Scientist: The target is a PhoU domain-containing protein from Kutzneria.

Target sequence: MRKVHHRHLRRLGDELAAMCGLVGEAMQRASQALLDADLVIAEKVIADDAKIVRARAECEEHAHELLSAHTDLRAVFTVLHAADRLEQMGDLALHIARTTRRRHPAPVLPELLRDTFADLGQLAVTLANTTEQVLRTRDPELTDFLDSCDDIMDDLYRAVSTAVTAADWPHGVAAAVDVALLGQCYERFADHAVSLARRTSVLSGGKLAASA

Starting minibinder: SSYFEERLRQLVAAADAFLASDGDDDDPDHVRERWELTAFLALSIVYYGTAWLASPDGGGLDEFLNHEVVRRLFERLRQLGVSEEEIQEVIDRL

Co-folded model of the target and the binder:
């Protein structure tokens, strides 16, 4: 009975990690599409979102099976929350791709912000990859790295906000809206990744609960 | 949804408070505050409008644009100095 419970939780952890991998890939491609104004890549991200939606549905079905077996309710709620956060992260990557498609063939980003958004994209992917490692290994030492990445994300997002709110912004209101919404996508993606990694590491013996 | 309507009313109130202030266009802080508010109003229209259009309970684009509170937000954008061409560009993001 205890061995069956552990195998079910390991399966769900592996499925969440696989879903996180799909989300990280979507963000990597969406960020590349944004930087390059690449319609083909943007359309791929949009089409592939169905894989993330299916992966969430599978995680929910398996979590509901654990409820029927009277398993630890905290573990089940943690899995359901994680799957929901991962789908929201996928939706943020999807928004980046859709913005790219809407503006094609024109680039979305002004030249002055391309490097900032390249850094935002690299960091978001790094956070998703680190979160995937937490989901697979439950290594509590990854939390210091996540905190450092979160601080860097805050600084990059502040740089976007500062540029958009500068009185000498030369690109008009609609471009400011596009850039502000994109910056928010990366910031929210990072926030979900860090939150998800912290909550799931609590299940591995409580070490991250003390530091969170 | 009714949550969108209440949040949009709060934005109208914020714009009214700024427009009622006696700031001077020669004051750099007043000019910056006007731009920050302008960008935030336009951002909010697109953010909530996109959520409205994606909602199964939301109406279409025409219903959103004709909503009393949304028309008030666009009126405030005009009072803040946004041209009709820029208004249309904001609408085009929906």
């Amino acid at each position: 009975m205890r061995k069956v419970h552990h195998r079910h939780l390991r399966r769900l952890g592996d499925e969440l990690a696989a879903m996180c991998g799909l989300v990280g890939e979507a963000m990597q491609r969406a960020s590349q599409a944004l930087l390059d104004a690449d319609l083909v890549i943007a359309e791929k991200v949009i089409a592939d979102d169905a894989k993330i939606v299916r992966a969430r549905a599978e995680c929910e079905e398996h979590a509901h099976e654990l409820l029927s077996a009277h398993t630890d309710l905290r573990a089940v709620f943690t899995v359901l929350h994680a799957a929901d956060r991962l789908e929201q992260m996928g939706d943020l990557a999807l928004h980046i791709a859709r913005t790219t498609r809407r503006r094609h063939p024109a680039p979305v980003l002004p030249e002055l912000l391309r490097d900032t958004f390249a850094d935002l994209g690299q960091l978001a992917v790094t956070l998703a990859n680190t979160t995937e490692q937490v989901l697979r290994t439950r290594d509590p030492e990854l939390t210091d790295f996540l905190d450092s990445c979160d601080d860097i994300m805050d600084d990059l997002y502040r740089a976007v906000s500062t540029a958009v709110t500068a009185a000498d912004w030369p690109h008009g209101v609609a471009a400011a809206v596009d850039v502000a919404l994109l910056g928010q996508c990366y910031e929210r993606f990072a926030d979900h990744a860090v939150s998800l990694a912290r909550r799931t590491s609590v299940l591995s013996g409580g070490k991250l609960a003390a530091s969170a | 949804s009714s949550y969108f309507e209440e949040r949009l009313r709060q934005l109208v109130a914020a714009a009214d408070a700024f427009l009622a202030s006696d700031g001077d266009d020669d004051d750099p802080d007043h000019v910056r505050e006007r731009w920050e508010l302008t960008a935030f109003l336009a951002l909010s229209i697109v953010y909530y409008g996109t959520a409205w259009l994606a909602s199964p309970d939301g109406g279409g684009l025409d219903e959103f644009l004709n909503h009393e509170v949304v028309r008030r937000l666009f009126e405030r954008l005009r009072q803040l100095g946004v041209s009709e061409e820029e208004i249309q560009e904001v609408i085009d993001r929906l």

Every structure and binding effect discussed here is a computational prediction, not a measurement.

Round one changes the binder's tryptophan 35 to methionine, tyrosine 47 to threonine and arginine 93 to aspartate. What happens?

Colleague: Trp35 hydrogen-bonds to the target's Val164 backbone and rests against its Thr165, Trp169, Val173 and Ala176. Tyr47 meets target Leu181. Arg93 forms a salt bridge with target Asp178 and contacts its Arg102 and Ala174. Predicted binding is greatly reduced, with no reliable pose. Losing the indole ring or facing Asp178 with another acid could each contribute.

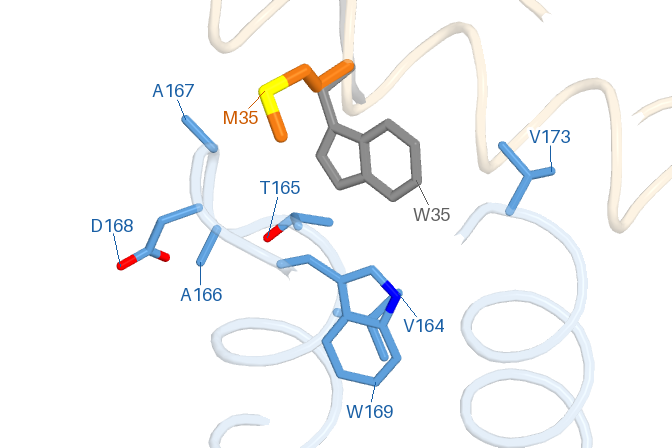
Tryptophan 35 to methionine, overlaid on the parent pose near target Val164, Trp169 and Val173, with the old side chain gray, the new orange and target residues blue. The close-ups each come from a single predicted structure, whose polar contacts are dashed; only those that persist from model to model count as bonds in the text.

Scientist: What about valine 82 to tyrosine?

Colleague: Val82, in a binder loop, grazes target Val173. By the model, this variant is far less likely to bind, and its placement is uncertain. The ring may be too bulky here.

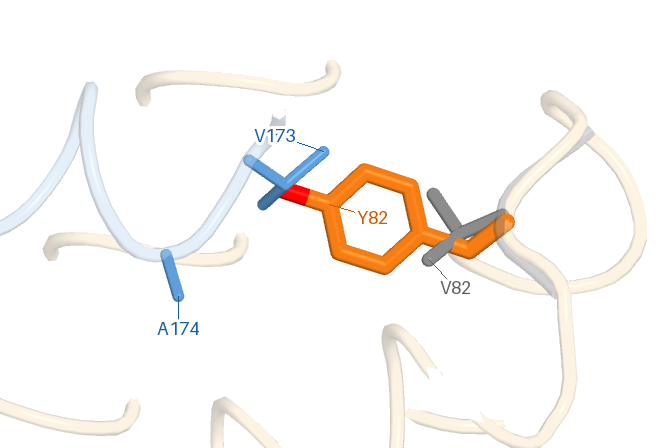
Valine 82 to tyrosine, overlaid on the parent pose beside target Val173 and Ala174.

Scientist: And arginine 93 to alanine?

Colleague: Arg93, on binder helix 5, pairs with target Asp178 but also lies near the target's positive Arg102 and Arg103. Predicted binding is essentially unchanged. Alanine makes only light contacts, while binder Glu89 gains a salt bridge to target Arg103. That pairing and reduced repulsion may offset the loss.

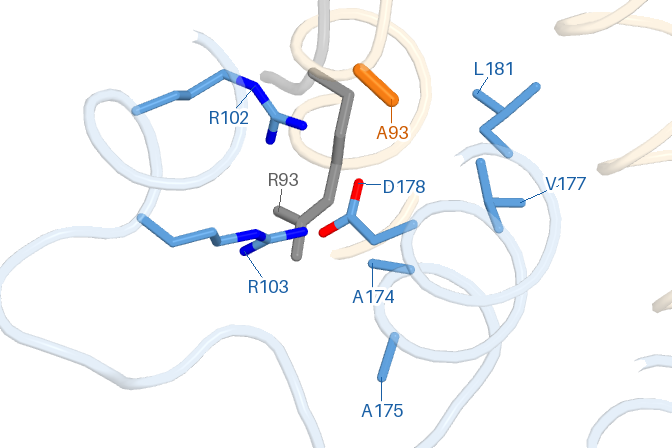
Arginine 93 to alanine, near target Arg102, Arg103 and Asp178.

Scientist: Round four changes tyrosine 47 to alanine.

Colleague: Tyr47, on binder helix 2, leans on target Leu181. Predicted binding stays about level. Alanine makes no lasting target contact, suggesting that the ring contributes little overall.

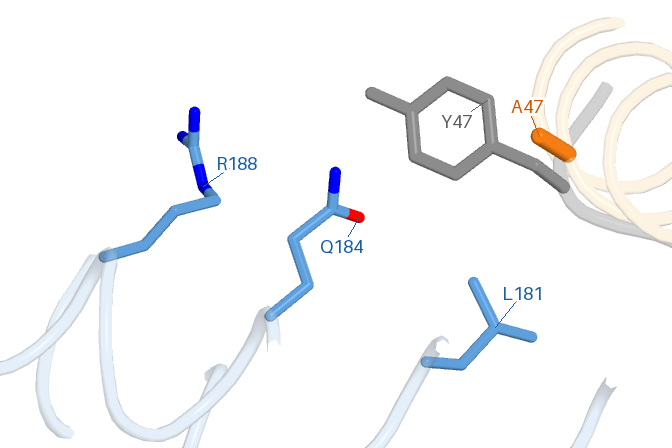
Tyrosine 47 to alanine, near target Leu181, Gln184 and Arg188.

Scientist: How does glutamate 33 to glutamine fare?

Colleague: Glu33, also on helix 2, has no stable target contact. The model finds this variant about as likely to bind. Glutamine finds no partner either, so the charge probably matters little.

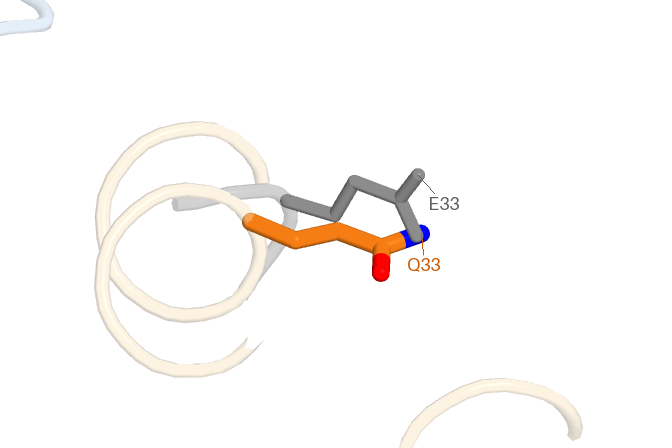
Glutamate 33 to glutamine, with no target residue close enough to draw.

Scientist: What of arginine 93 to tyrosine?

Colleague: This replaces the binder's partner for target Asp178. Predicted binding is sharply reduced, and no dependable pose emerges. Since alanine is tolerated, a poorly fitting ring is a likelier cause than the missing salt bridge.

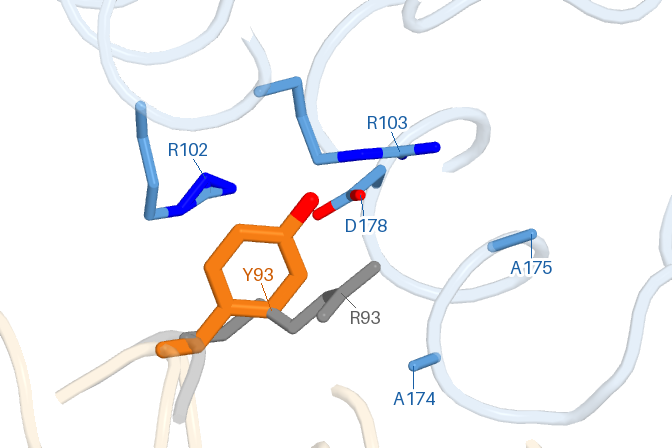
Arginine 93 to tyrosine, overlaid on the parent pose near target Arg102, Ala174 and Asp178.

Scientist: Round seven is valine 82 to leucine.

Colleague: Valine only brushes target Val173, and with leucine predicted binding is much the same. Leu82 sits more fully against that residue, while binder Arg93 loses its packing against target Arg102. The loop seems to accommodate a modest enlargement better than tyrosine. The starting design remains the parent sequence.

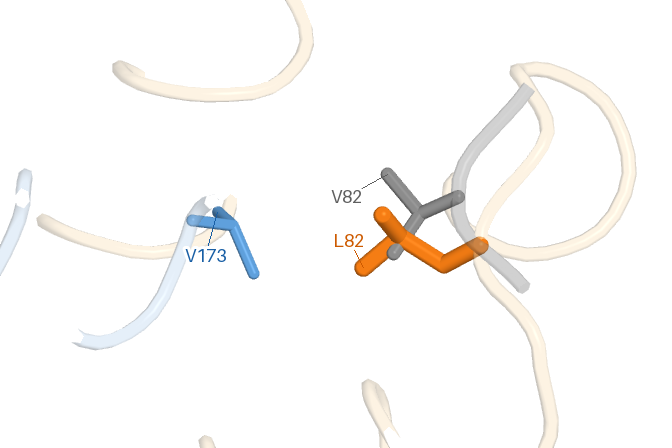
Valine 82 to leucine, beside target Val173.

Scientist: Next come glutamate 36 to arginine, tyrosine 47 to glutamine and leucine 73 to alanine, together.

Colleague: On helix 2, Glu36 contacts target Thr165 and Tyr47 contacts target Leu181. Leu73, on helix 4, has no regular target partner. Predicted binding is greatly improved, and this becomes the parent sequence. Arg36 only skims target Thr165, which binder Phe40 now rests against. Gln47 lightly meets target Leu181 and Gln184, and Ala73 stays out of contact. These contacts don't explain so large a gain, and no mutation can be credited alone.

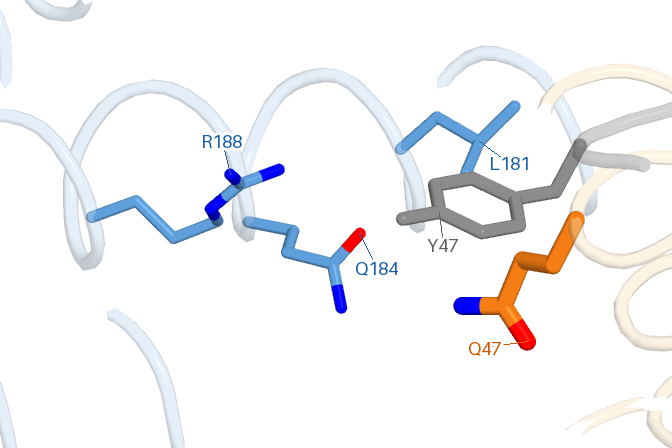
Tyrosine 47 to glutamine, near target Leu181, Gln184 and Arg188.

Scientist: From there, what about glutamine 47 to methionine, glutamate 89 to leucine and aspartate 92 to glycine?

Colleague: Gln47 brushes target Leu181 and Gln184. On helix 5, Glu89 lies against target Ala174, while Asp92 makes no consistent contact. The variant is much less likely to bind, by the model. Met47 meets target Leu181, Leu89 keeps the Ala174 contact, and Gly92 grazes target Arg102. The contacts offer no clear cause, though glycine might loosen the helix, and losing acids near the target's arginines might hurt.

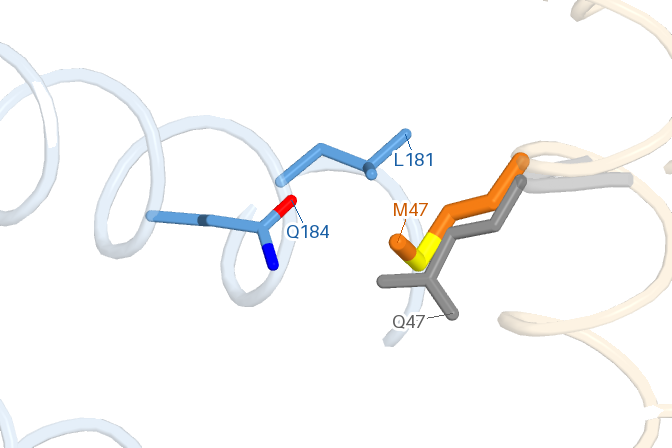
Glutamine 47 to methionine, near target Leu181 and Gln184.

Scientist: Round ten combines valine 31 to isoleucine, threonine 38 to isoleucine and glycine 60 to threonine.

Colleague: Thr38, on helix 2, just reaches target Val173. Val31 on that helix and Gly60 in a loop lack stable target contacts. Predicted binding is effectively unchanged. Only Ile38 settles against the target, at Val173, which apparently adds little.

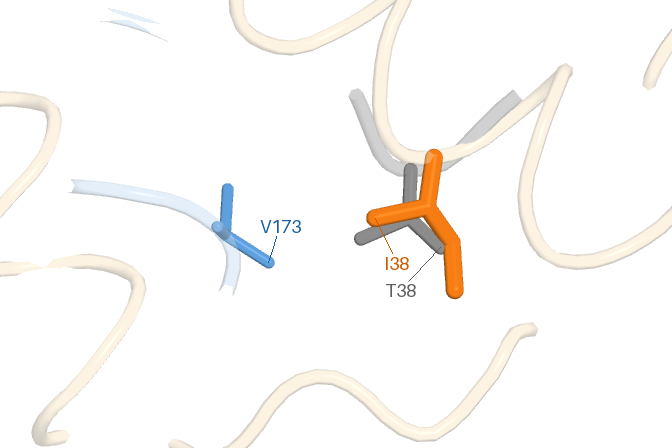
Threonine 38 to isoleucine, beside target Val173.

Scientist: And alanine 39 to phenylalanine?

Colleague: Ala39, on helix 2, makes no lasting target contact. Predicted binding is improved, and the mutation joins the parent sequence. The ring lies against target Val164, Thr165, Ala176, Val177 and Ala180, with some neighboring contacts shifting. It probably fills a largely hydrophobic patch that alanine is too short to reach.

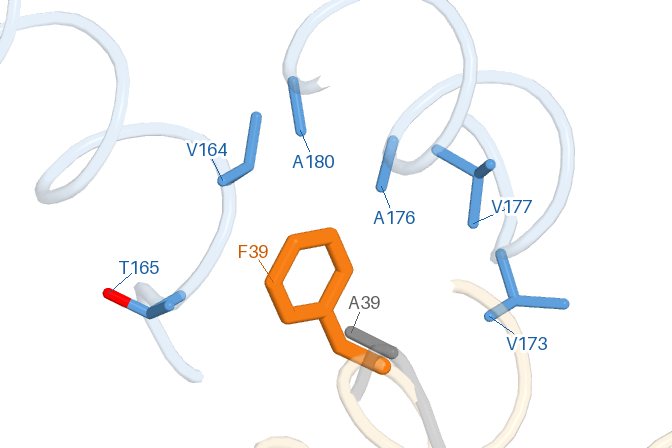
Alanine 39 to phenylalanine, among target Val164, Thr165, Ala176, Val177 and Ala180.

Scientist: What follows from histidine 30 to tyrosine, valine 31 to isoleucine and arginine 32 to alanine?

Colleague: Of these helix 2 residues, only Arg32 consistently touches the target, at Ala167. Predicted binding holds roughly steady. Ile31 and Ala32 skim that alanine, and Tyr30 finds no partner, so this end of the helix seems peripheral.

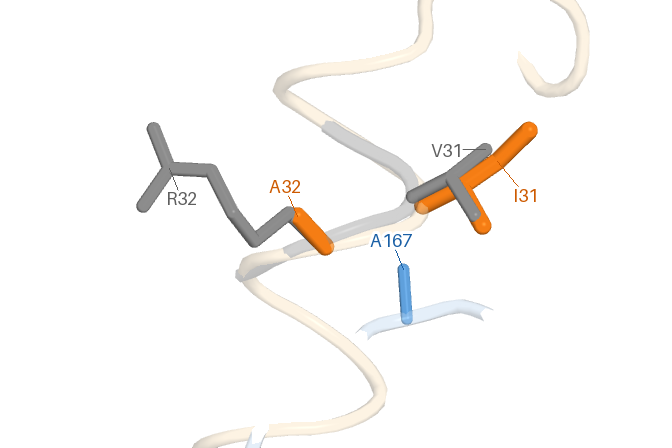
Arginine 32 to alanine and valine 31 to isoleucine, near target Ala167.

Scientist: Round thirteen takes phenylalanine 39 to arginine, phenylalanine 40 to tryptophan and arginine 93 to glutamate.

Colleague: Phe39 covers the hydrophobic patch, Phe40 contacts target Thr165, and Arg93 pairs with target Asp178. Predicted binding is heavily reduced, leaving no trustworthy pose. Burying a charge, crowding Thr165 and repelling Asp178 are all plausible causes that this round cannot separate.

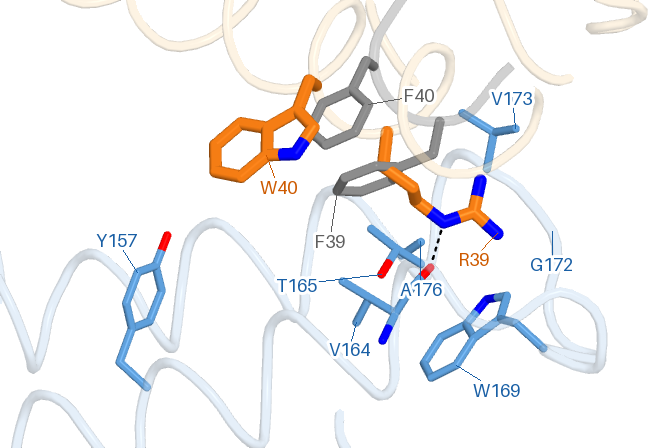
Phenylalanine 39 to arginine and phenylalanine 40 to tryptophan, overlaid on the parent pose near target Val164, Thr165 and Ala176.

Scientist: How about tryptophan 35 to leucine, phenylalanine 39 to leucine and valine 46 to serine?

Colleague: Trp35 now hydrogen-bonds to the target backbone at Val164 and Ala166, Phe39 occupies the adjoining patch, and Val46, further along helix 2, touches target Val177. The model makes this variant far less likely to bind and cannot place it reliably. Leucine's side chain cannot hydrogen-bond, and every replacement offers less nonpolar surface, so the losses may add up.

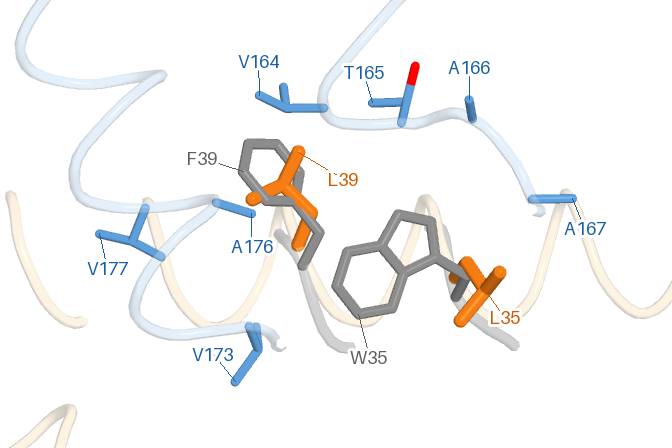
Phenylalanine 39 to leucine and tryptophan 35 to leucine, overlaid on the parent pose near target Val164, Ala166 and Val177.

Scientist: And leucine 43 to tyrosine, glutamate 89 to phenylalanine and arginine 93 to lysine?

Colleague: Leu43, on helix 2, rests on target Val177 and Leu181. Glu89 now only grazes target Ala174, and Arg93 pairs with target Asp178. Predicted binding is reduced. Yet Tyr43 adds target Ala180, Phe89 presses on target Ala174, and Lys93 keeps the salt bridge while hydrogen-bonding to that alanine's backbone. The contacts don't account for the decline.

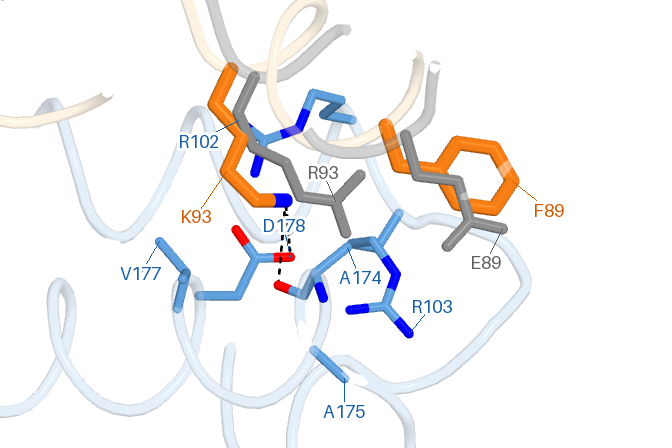
Arginine 93 to lysine and glutamate 89 to phenylalanine, near target Arg102, Ala174 and Asp178.

Scientist: Which design comes out best overall?

Colleague: The one from round eleven: SSYFEERLRQLVAAADAFLASDGDDDDPDHVRERWRLTFFLALSIVQYGTAWLASPDGGGLDEFLNHEVVRRAFERLRQLGVSEEEIQEVIDRL

It carries glutamate 36 to arginine, alanine 39 to phenylalanine, tyrosine 47 to glutamine and leucine 73 to alanine. Its modelled interface is confident, and predicted binding is greatly improved over the start.

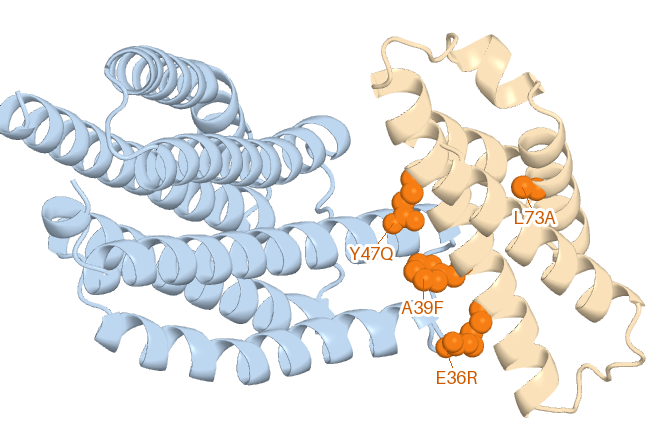
The final complex, with the target pale blue, the binder pale orange and side chains that differ from the start as orange spheres.

Scientist: So what does this target want from a binder?

Colleague: The predictions favor a hydrophobic face on helix 2, covering the target from Val164 to Leu181. Phe39 has the clearest individual support. Beside it, Trp35 supplies a broad ring and hydrogen bonds to the target backbone, while Phe40, Leu43 and Val46 extend the nonpolar surface. Arg36, Gln47 and Ala73 are favored as a set. On helix 5, Glu86 hydrogen-bonds to the target's Val173 backbone and Arg93 pairs with its Asp178, although alanine serves about as well at 93 in the starting design.

The predictions disfavor tyrosine at binder positions 82 and 93. With less certainty about individual causes, they also disfavor combinations that strip the rings from 35 or 39, put an acid at 93, or make 89 hydrophobic.